Client: A tryptophan on one helix of my target, a transposase family protein from Desulfovibrionaceae, lies against my nanobody, with a second one turn along.

The target: MKDTDLYFRILGLTEPWFVEAVELDTAEGRVDIRVEHGPGVRWFCPTCGRELACRDHAEPRVWRHLDTCQFKTFLHARIPRVDCPEHGVLQVNVPWAESKARFTILMERLIIDVLTECATVTGARRILRITWDEAWGVMERAVRRGRERKQSNPSRYLGVDEKAFRKGTTM

The starting nanobody: QVQLQESGGGLVQAGGSLRLSCVASGRSIKDNLVVWFRQAPGKERKFVAAITRVGTDYAESVKGRFTISRDNAKNTVHLQMNSLKPEDTAVYYCHSINLKLDESYWGKGTQVTVSS

Modelled complex:
């Protein structure tokens, strides 16, 4: 199995995204993964969902993902931008991270779990190898996500059955 | 639902002491992570000290001089600041967060000014 195929599967990527390259730097203790998309892909406005052509790409970004063994793992991608007639030029959503996040969603979940179980934030930070500002940002995003879920789906948090999901949960 | 109010700031000479208080009204913050931040004019907000239910953290620049503590009966977190230096001059903010309840609240800040 090629390293690109392995990471495509481990990251849970699907079309149109794929892994173009995997670089291991043992001296720096890191794995760098370049994620790209196929040609001719159409994208969606993050605000209204309108299908649009790729206008261009934002500057390359880097997200820290879960460690590969002892190595820090970094995803690199150029996020497509669309020109929505109603909402202007916007970056599309990517499946691995929230807007403006410096970590993948899965890495943020680990960070929150460790912060919840550690006696101090400093202890959690040393295990995770993150800064105070990074830990703080992850915590604030986690609180915002939880508030948004409760506002969008209040019946789920009262132990009500899955009817809210089948209704489309537009409420 | 929770309001945080800082107090205890003021003007003090270098080498002096101040005790800041962060009083919460509404819900108890005894199980929350409570953090003191400070922000000097024109600079980014920086971590100073934090307290959880079971432990404390300090920025390296304040270790040995500042002590964070809590008084759960009064729903209050304190920051005892000793051996103050001019570089401690800033607005001090209290922030309380509960990851299990998805709650996050900021105080309005209290000014600390340390003169030479």
């Amino acid at each position: 199995m090629k390293d690109t195929d392995l990471y495509f599967r481990i990251l849970g990527l699907t079309e149109p995204w794929f892994v173009e390259a995997v670089e291991l730097d043992t001296a720096e203790g890191r794995v760098d993964i370049r994620v790209e998309h196929g040609p001719g892909v159409r994208w969606f406005c993050p605000t209204c969902g309108r299908e649009l052509a790729c206008r261009d790409h934002a500057e390359p970004r880097v997200w820290r993902h879960l460690d590969t063994c002892q190595f820090k793992t970094f995803l690199h991608a150029r996020i497509p931008r669309v020109d929505c007639p109603e909402h202007g030029v916007l970056q599309v959503n990517v499946p691995w991270a929230e807007s403006k996040a410096r970590f993948t969603i899965l890495m943020e979940r680990l960070i929150i779990d460790v912060l919840t179980e550690c006696a101090t934030v400093t202890g959690a930070r040393r295990i995770l190898r993150i800064t105070w500002d990074e830990a703080w940002g992850v915590m604030e995003r986690a609180v915002r996500r939880g508030r948004e879920r409760k506002q969008s789906n209040p019946s789920r948090y009262l132990g009500v059955d899955e009817k809210a999901f089948r209704k489309g949960t537009t409420m | 639902q929770v309001q945080l109010q800082e107090s205890g700031g003021g003007l003090v000479q270098a080498g002096g002491s101040l005790r800041l208080s962060c009083v919460a009204s509404g819900r108890s913050i005894k199980d929350n992570l409570v953090v003191w931040f400070r922000q000097a004019p024109g600079k980014e907000r920086k971590f100073v000290a934090a307290i959880t239910r079971v432990g404390t953290d300090y920025a390296e620049s304040v270790k040995g001089r500042f002590t964070i503590s809590r008084d759960n009966a009064k729903n209050t977190v304190h920051l005892q600041m000793n051996s103050l230096k001019p570089e401690d001059t800033a607005v001090y903010y209290c922030h309380s967060i509960n990851l299990k309840l998805d709650e996050s609240y900021w105080g309005k800040g209290t000014q600390v000014t340390v003169s030479s």

Consultant: Those are the target's Trp132 and Trp136. Numbering is sequential along each chain, without an antibody scheme; every residue we discuss from 115 upward is the target's, and the rest are the binder's. All structures and outcomes here are computed, not measured.

Client: Take proline in place of Leu33, which touches Val121 and Met139, and glutamate in place of Thr52, which hydrogen-bonds to Ala119's backbone. True or false: this mutant loses binding.

Consultant: False; it gains predicted binding and becomes the running best. Pro33 meets Trp136, while Glu52 hydrogen-bonds to the backbone of Val121 and Thr122 and to the threonine's side chain. A carboxylate suits such clustered donors, though either mutation could contribute.

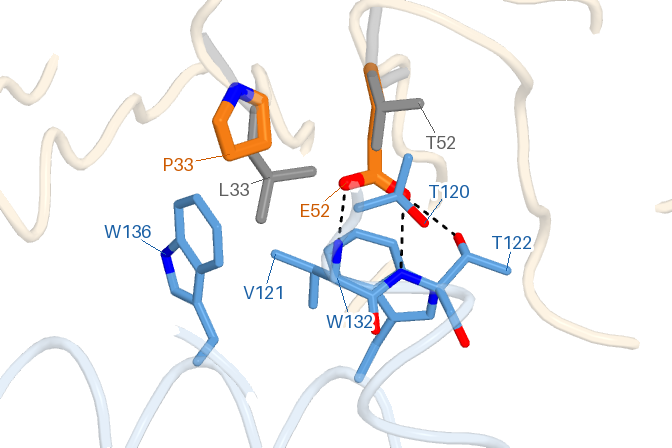
Glutamate in place of Thr52 and proline in place of Leu33 near target Thr122 and Trp136, with old side chains gray (overlaid on the new pose), new ones orange and target residues blue. The close-ups each come from a single predicted structure, whose polar contacts are dashed; a bond that most other predictions lack is treated as absent in the text.

Client: I'm tempted to drop proline in place of Ile97 with asparagine in place of Asp102. In CDR3, Ile97 contacts Trp136, Met139 and Glu140, and Asp102 forms a salt bridge with Lys150. Would I miss a better binder?

Consultant: No, drop it; predicted binding declines. Pro97 makes no lasting contact, and Asn102 trades the bridge for a backbone hydrogen bond to Arg147. Lost hydrophobic packing may be the cost.

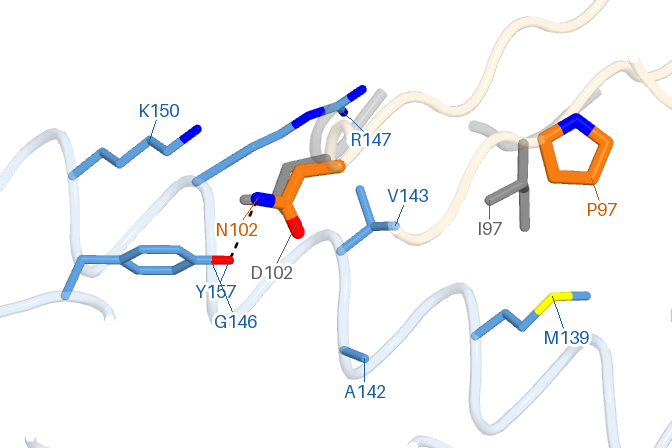
Asparagine in place of Asp102 and proline in place of Ile97, near target Met139, Arg147 and Lys150.

Client: Ser96 grazes Trp136, and Leu99 rests on Met139. Is binding predicted to strengthen with aspartate in place of Ser96 and alanine in place of Leu99?

Consultant: No, it appears weaker. The binder shifts, Asp96 finds no partner, and Ala99 meets Met171 instead. Alanine is probably too short to cover Met139.

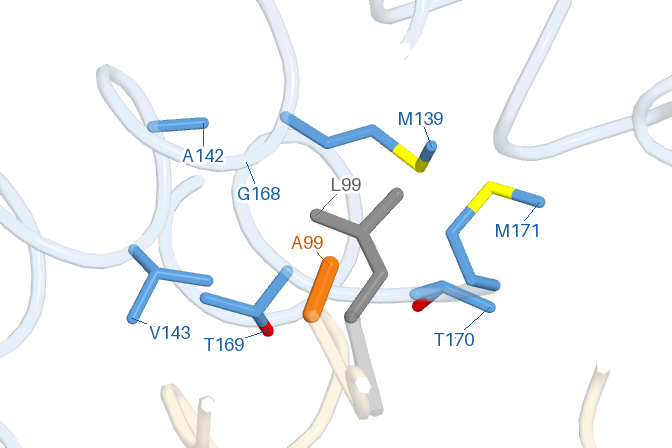
Alanine in place of Leu99, near target Met139 and Met171.

Client: Try tyrosine in place of both Asn98, which brushes Val143, and Asp102, Lys150's partner. True or false: binding suffers.

Consultant: False; predicted binding is retained, though the running best stands. Tyr98 makes no stable contact, while Tyr102 lies against Gly146, Tyr157 and Thr170. The Lys150 bridge seems dispensable, or the new packing compensates.

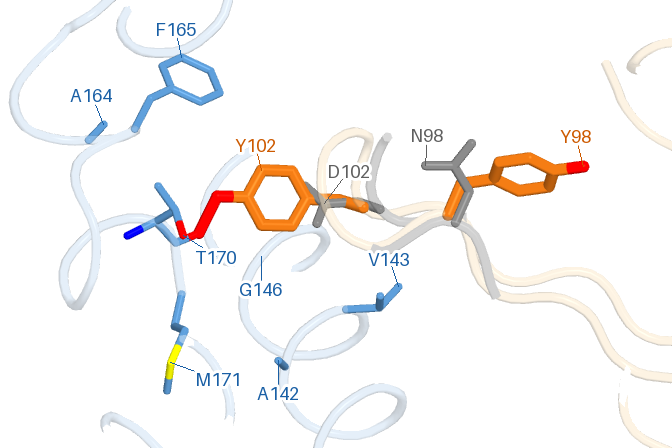
Tyrosine in place of Asp102 and Asn98, near target Val143, Gly146 and Thr170.

Client: Would I miss a better binder by skipping arginine in place of Ser96, at Trp136's edge, with leucine in place of Ile97, over Trp136 and Met139?

Consultant: No, it is predicted to bind about the same. Arg96 stays clear of the target, and Leu97 keeps isoleucine's contacts and adds Val143. The two similar hydrophobic side chains seem to do the same job.

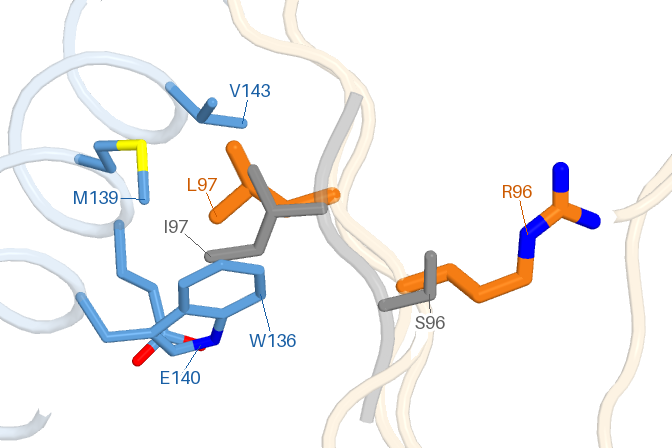
Leucine in place of Ile97 and arginine in place of Ser96, near target Trp136, Met139 and Val143.

Client: Is binding expected to improve with proline in place of Glu52, which bonds to Val121 and Thr122, and threonine in place of the lightly touching Ser96?

Consultant: No, it appears far weaker, with no reliable docking. Proline cannot supply glutamate's hydrogen bonds and may distort CDR2. Since position 96 accepts even arginine, I suspect the proline.

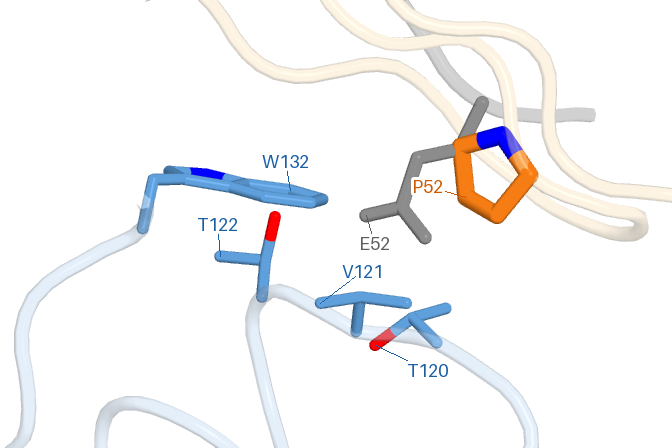
Proline in place of Glu52, near target Val121, Thr122 and Trp132.

Client: True or false: leucine in place of Glu52, against Thr122, with phenylalanine in place of Leu99, against Met139, costs binding.

Consultant: True, predicted binding falls sharply, and no trustworthy complex emerges. Leucine has roughly glutamate's bulk but cannot accept hydrogen bonds; phenylalanine might also crowd its site.

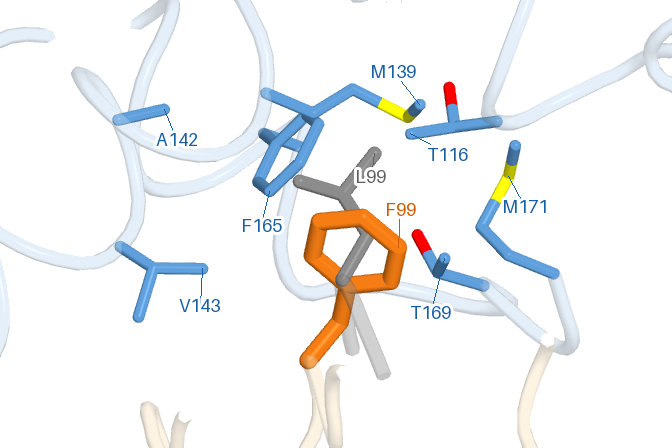
Phenylalanine in place of Leu99, near target Thr116 and Met139.

Client: I might drop valine in place of Pro33, which touches Trp136, with serine in place of Glu52, Thr122's partner. Would I lose a better binder?

Consultant: No, predicted binding declines steeply, and the binder's placement is uncertain. Serine is polar but probably too short for glutamate's bonds, although valine may share the blame.

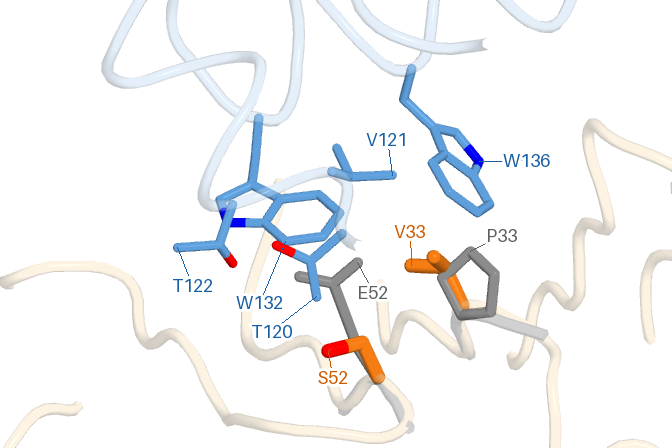
Serine in place of Glu52 and valine in place of Pro33, overlaid on the earlier pose near target Thr122 and Trp136.

Client: Val35 touches both tryptophans, and Ile97 spans Trp136, Met139 and Glu140. Is methionine in place of Val35 with tyrosine in place of Ile97 predicted to bind more strongly?

Consultant: No, much more weakly. Met35 keeps only Trp132, and Tyr97 lies against Val121 and Met139. Both lose Trp136, suggesting that larger side chains fit poorly around it.

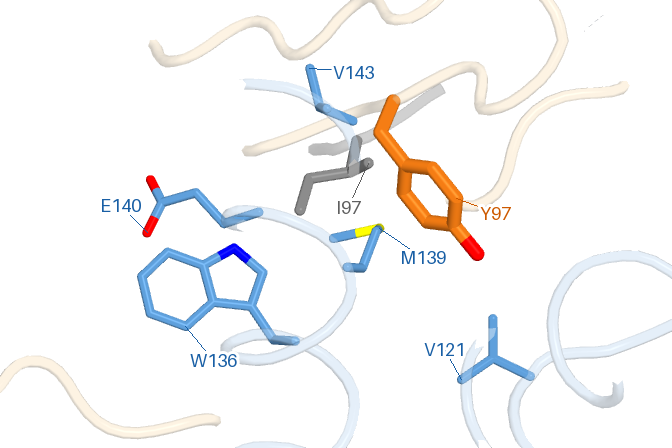
Tyrosine in place of Ile97, near target Val121, Trp136 and Met139.

Client: Ala50 sits against Trp132, and Leu99 against Met139. True or false: glutamine in place of Ala50 with aspartate in place of Leu99 weakens binding.

Consultant: True, the predicted loss is large, leaving no dependable model of the complex. Both put polar groups against hydrophobic surfaces, so either could be responsible.

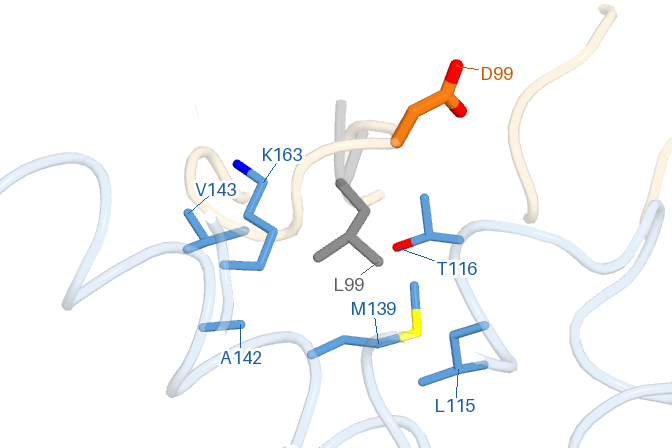
Aspartate in place of Leu99, overlaid on the earlier pose near target Leu115 and Met139.

Client: Can I drop serine in place of Leu99, Met139's partner, with glutamine in place of Leu101, which skims Lys150, without missing a better binder?

Consultant: You can; predicted binding declines. Gln101 still skims Lys150, while Ser99 leaves Met139 and only brushes Val143 and Met171. That points to the lost packing at position 99.

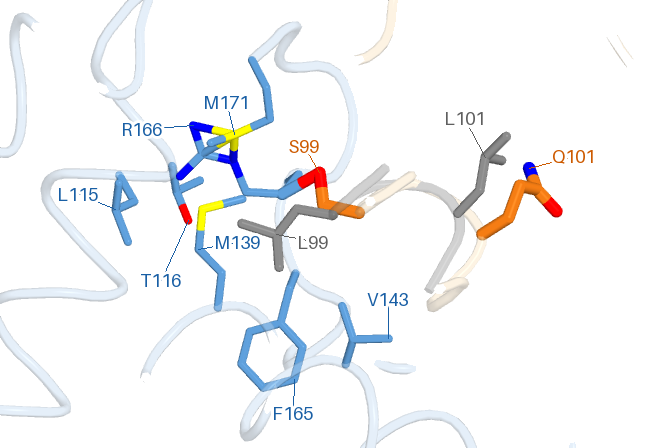
Serine in place of Leu99 and glutamine in place of Leu101, near target Met139, Val143 and Met171.

Client: Is stronger binding predicted for valine in place of Ser96, just touching Trp136, with asparagine in place of Ile97, on Trp136, Met139 and Glu140?

Consultant: No, it appears comparable. Val96 has no lasting contact. Asn97 loses Trp136 but keeps Met139 and hydrogen-bonds to Glu140, as the binder's His95 and Ser104 now do. Those bonds may offset the lost packing.

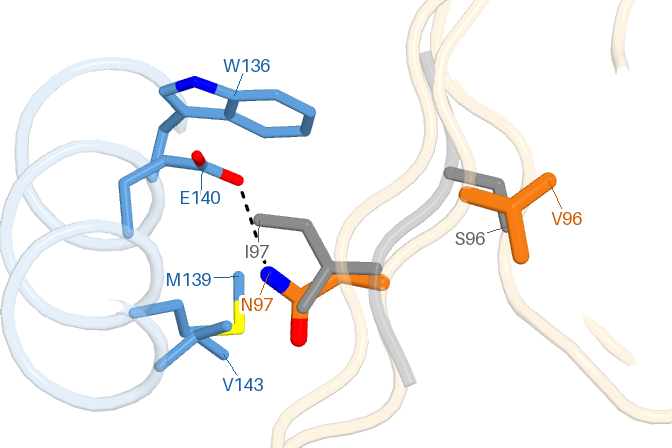
Asparagine in place of Ile97 and valine in place of Ser96, near target Met139 and Glu140.

Client: True or false: restoring leucine in place of Pro33, beside Trp136, with asparagine in place of Asp102, bridged to Lys150, costs binding.

Consultant: True, predicted binding weakens. Leu33 touches both tryptophans and Met139, but Glu52 loses Trp132 and its bond to Thr122's side chain. Asn102 keeps Gly146 without the bridge. Leucine may nudge Glu52 out of position, though the two mutations aren't separated.

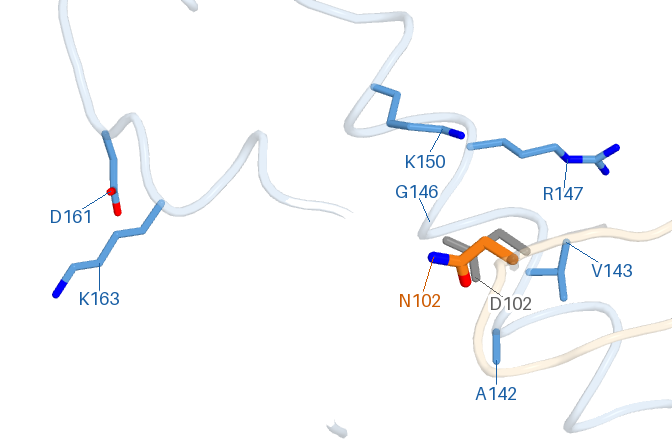
Asparagine in place of Asp102, near target Gly146 and Lys150.

Client: Asp57 forms a salt bridge with Arg125 and a hydrogen bond with Trp132; Ser96 grazes Trp136. If I drop tryptophan in place of Asp57 with alanine in place of Ser96, do I miss a better binder?

Consultant: No, predicted binding declines. Ala96 makes no steady contact, and Trp57 lies against Trp132 without either polar interaction. Leaving Arg125 without an acidic partner is the likely cost.

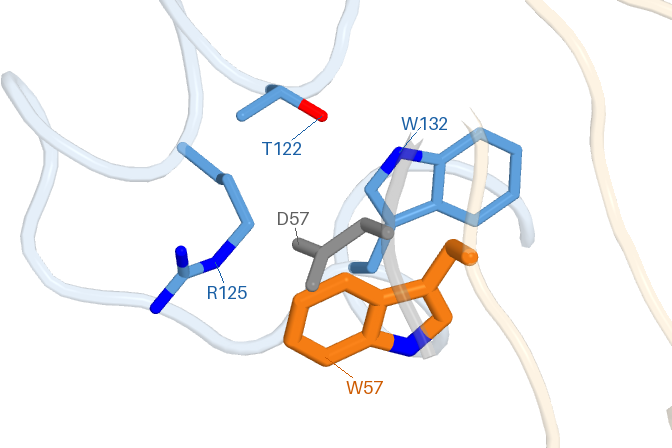
Tryptophan in place of Asp57, near target Arg125 and Trp132.

Client: Gly55 has no stable contact, while Asp57 holds Arg125 and Trp132. Is aspartate in place of Gly55 with glycine in place of Asp57 predicted to bind more strongly?

Consultant: Yes, it appears stronger and becomes the running best. Asp55 takes over the Arg125 bridge and the Trp132 hydrogen bond, and also bonds to Thr122, while Gly57 only brushes Trp132. The carboxylate seems better placed here, and glycine may give it room.

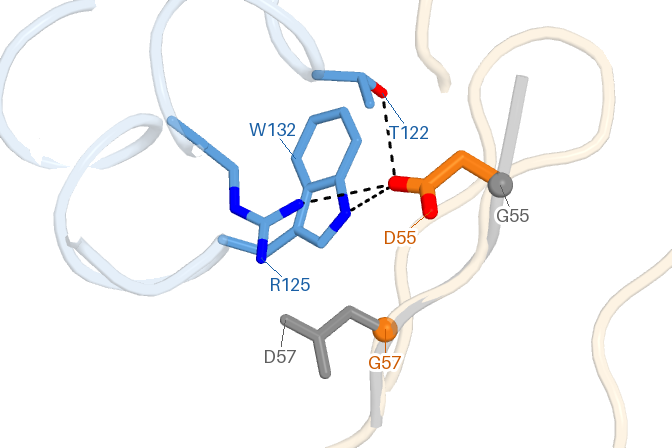
Aspartate in place of Gly55 and glycine in place of Asp57, with the old binder overlaid on the new pose, near target Thr122, Arg125 and Trp132.

Client: Which design is best overall?

Consultant: That one, carrying Pro33, Glu52, Asp55 and Gly57. Its predicted binding is far better than the start's, and its interface is modelled with confidence.

The final sequence: QVQLQESGGGLVQAGGSLRLSCVASGRSIKDNPVVWFRQAPGKERKFVAAIERVDTGYAESVKGRFTISRDNAKNTVHLQMNSLKPEDTAVYYCHSINLKLDESYWGKGTQVTVSS

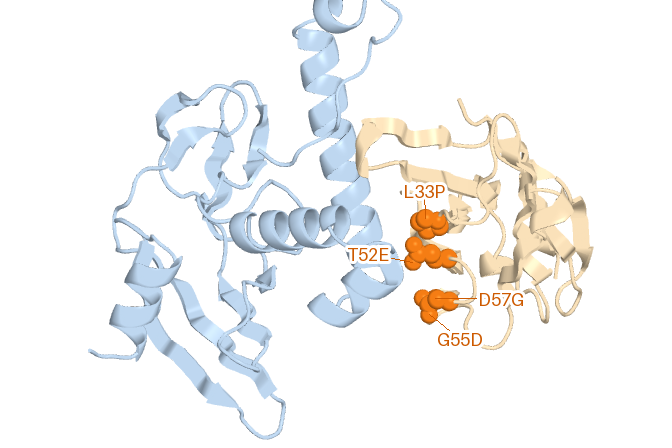
The final complex, with the target pale blue, the binder pale orange and side chains that differ from the start as orange spheres.

Client: So what does this target want?

Consultant: The predictions favor two acidic side chains in CDR2: Glu52 for Thr122 and the backbone beside it, and Asp55 for Arg125, Thr122 and Trp132. Around the target's tryptophans, they favor compact Pro33, Val35 and Ala50 alongside the framework's Phe37 and Phe47. In CDR3, they favor Leu99 over Met139 and Leu115, and isoleucine, leucine or a hydrogen-bonding asparagine at 97. Positions 96, 98 and 102 allow some variety.

Since the mutations come in pairs, individual blame is inferred, but the predictions argue against replacing Glu52 or Leu99, leaving Arg125 unpaired, putting proline at 97, or adding bulk at 35, 50 or 97.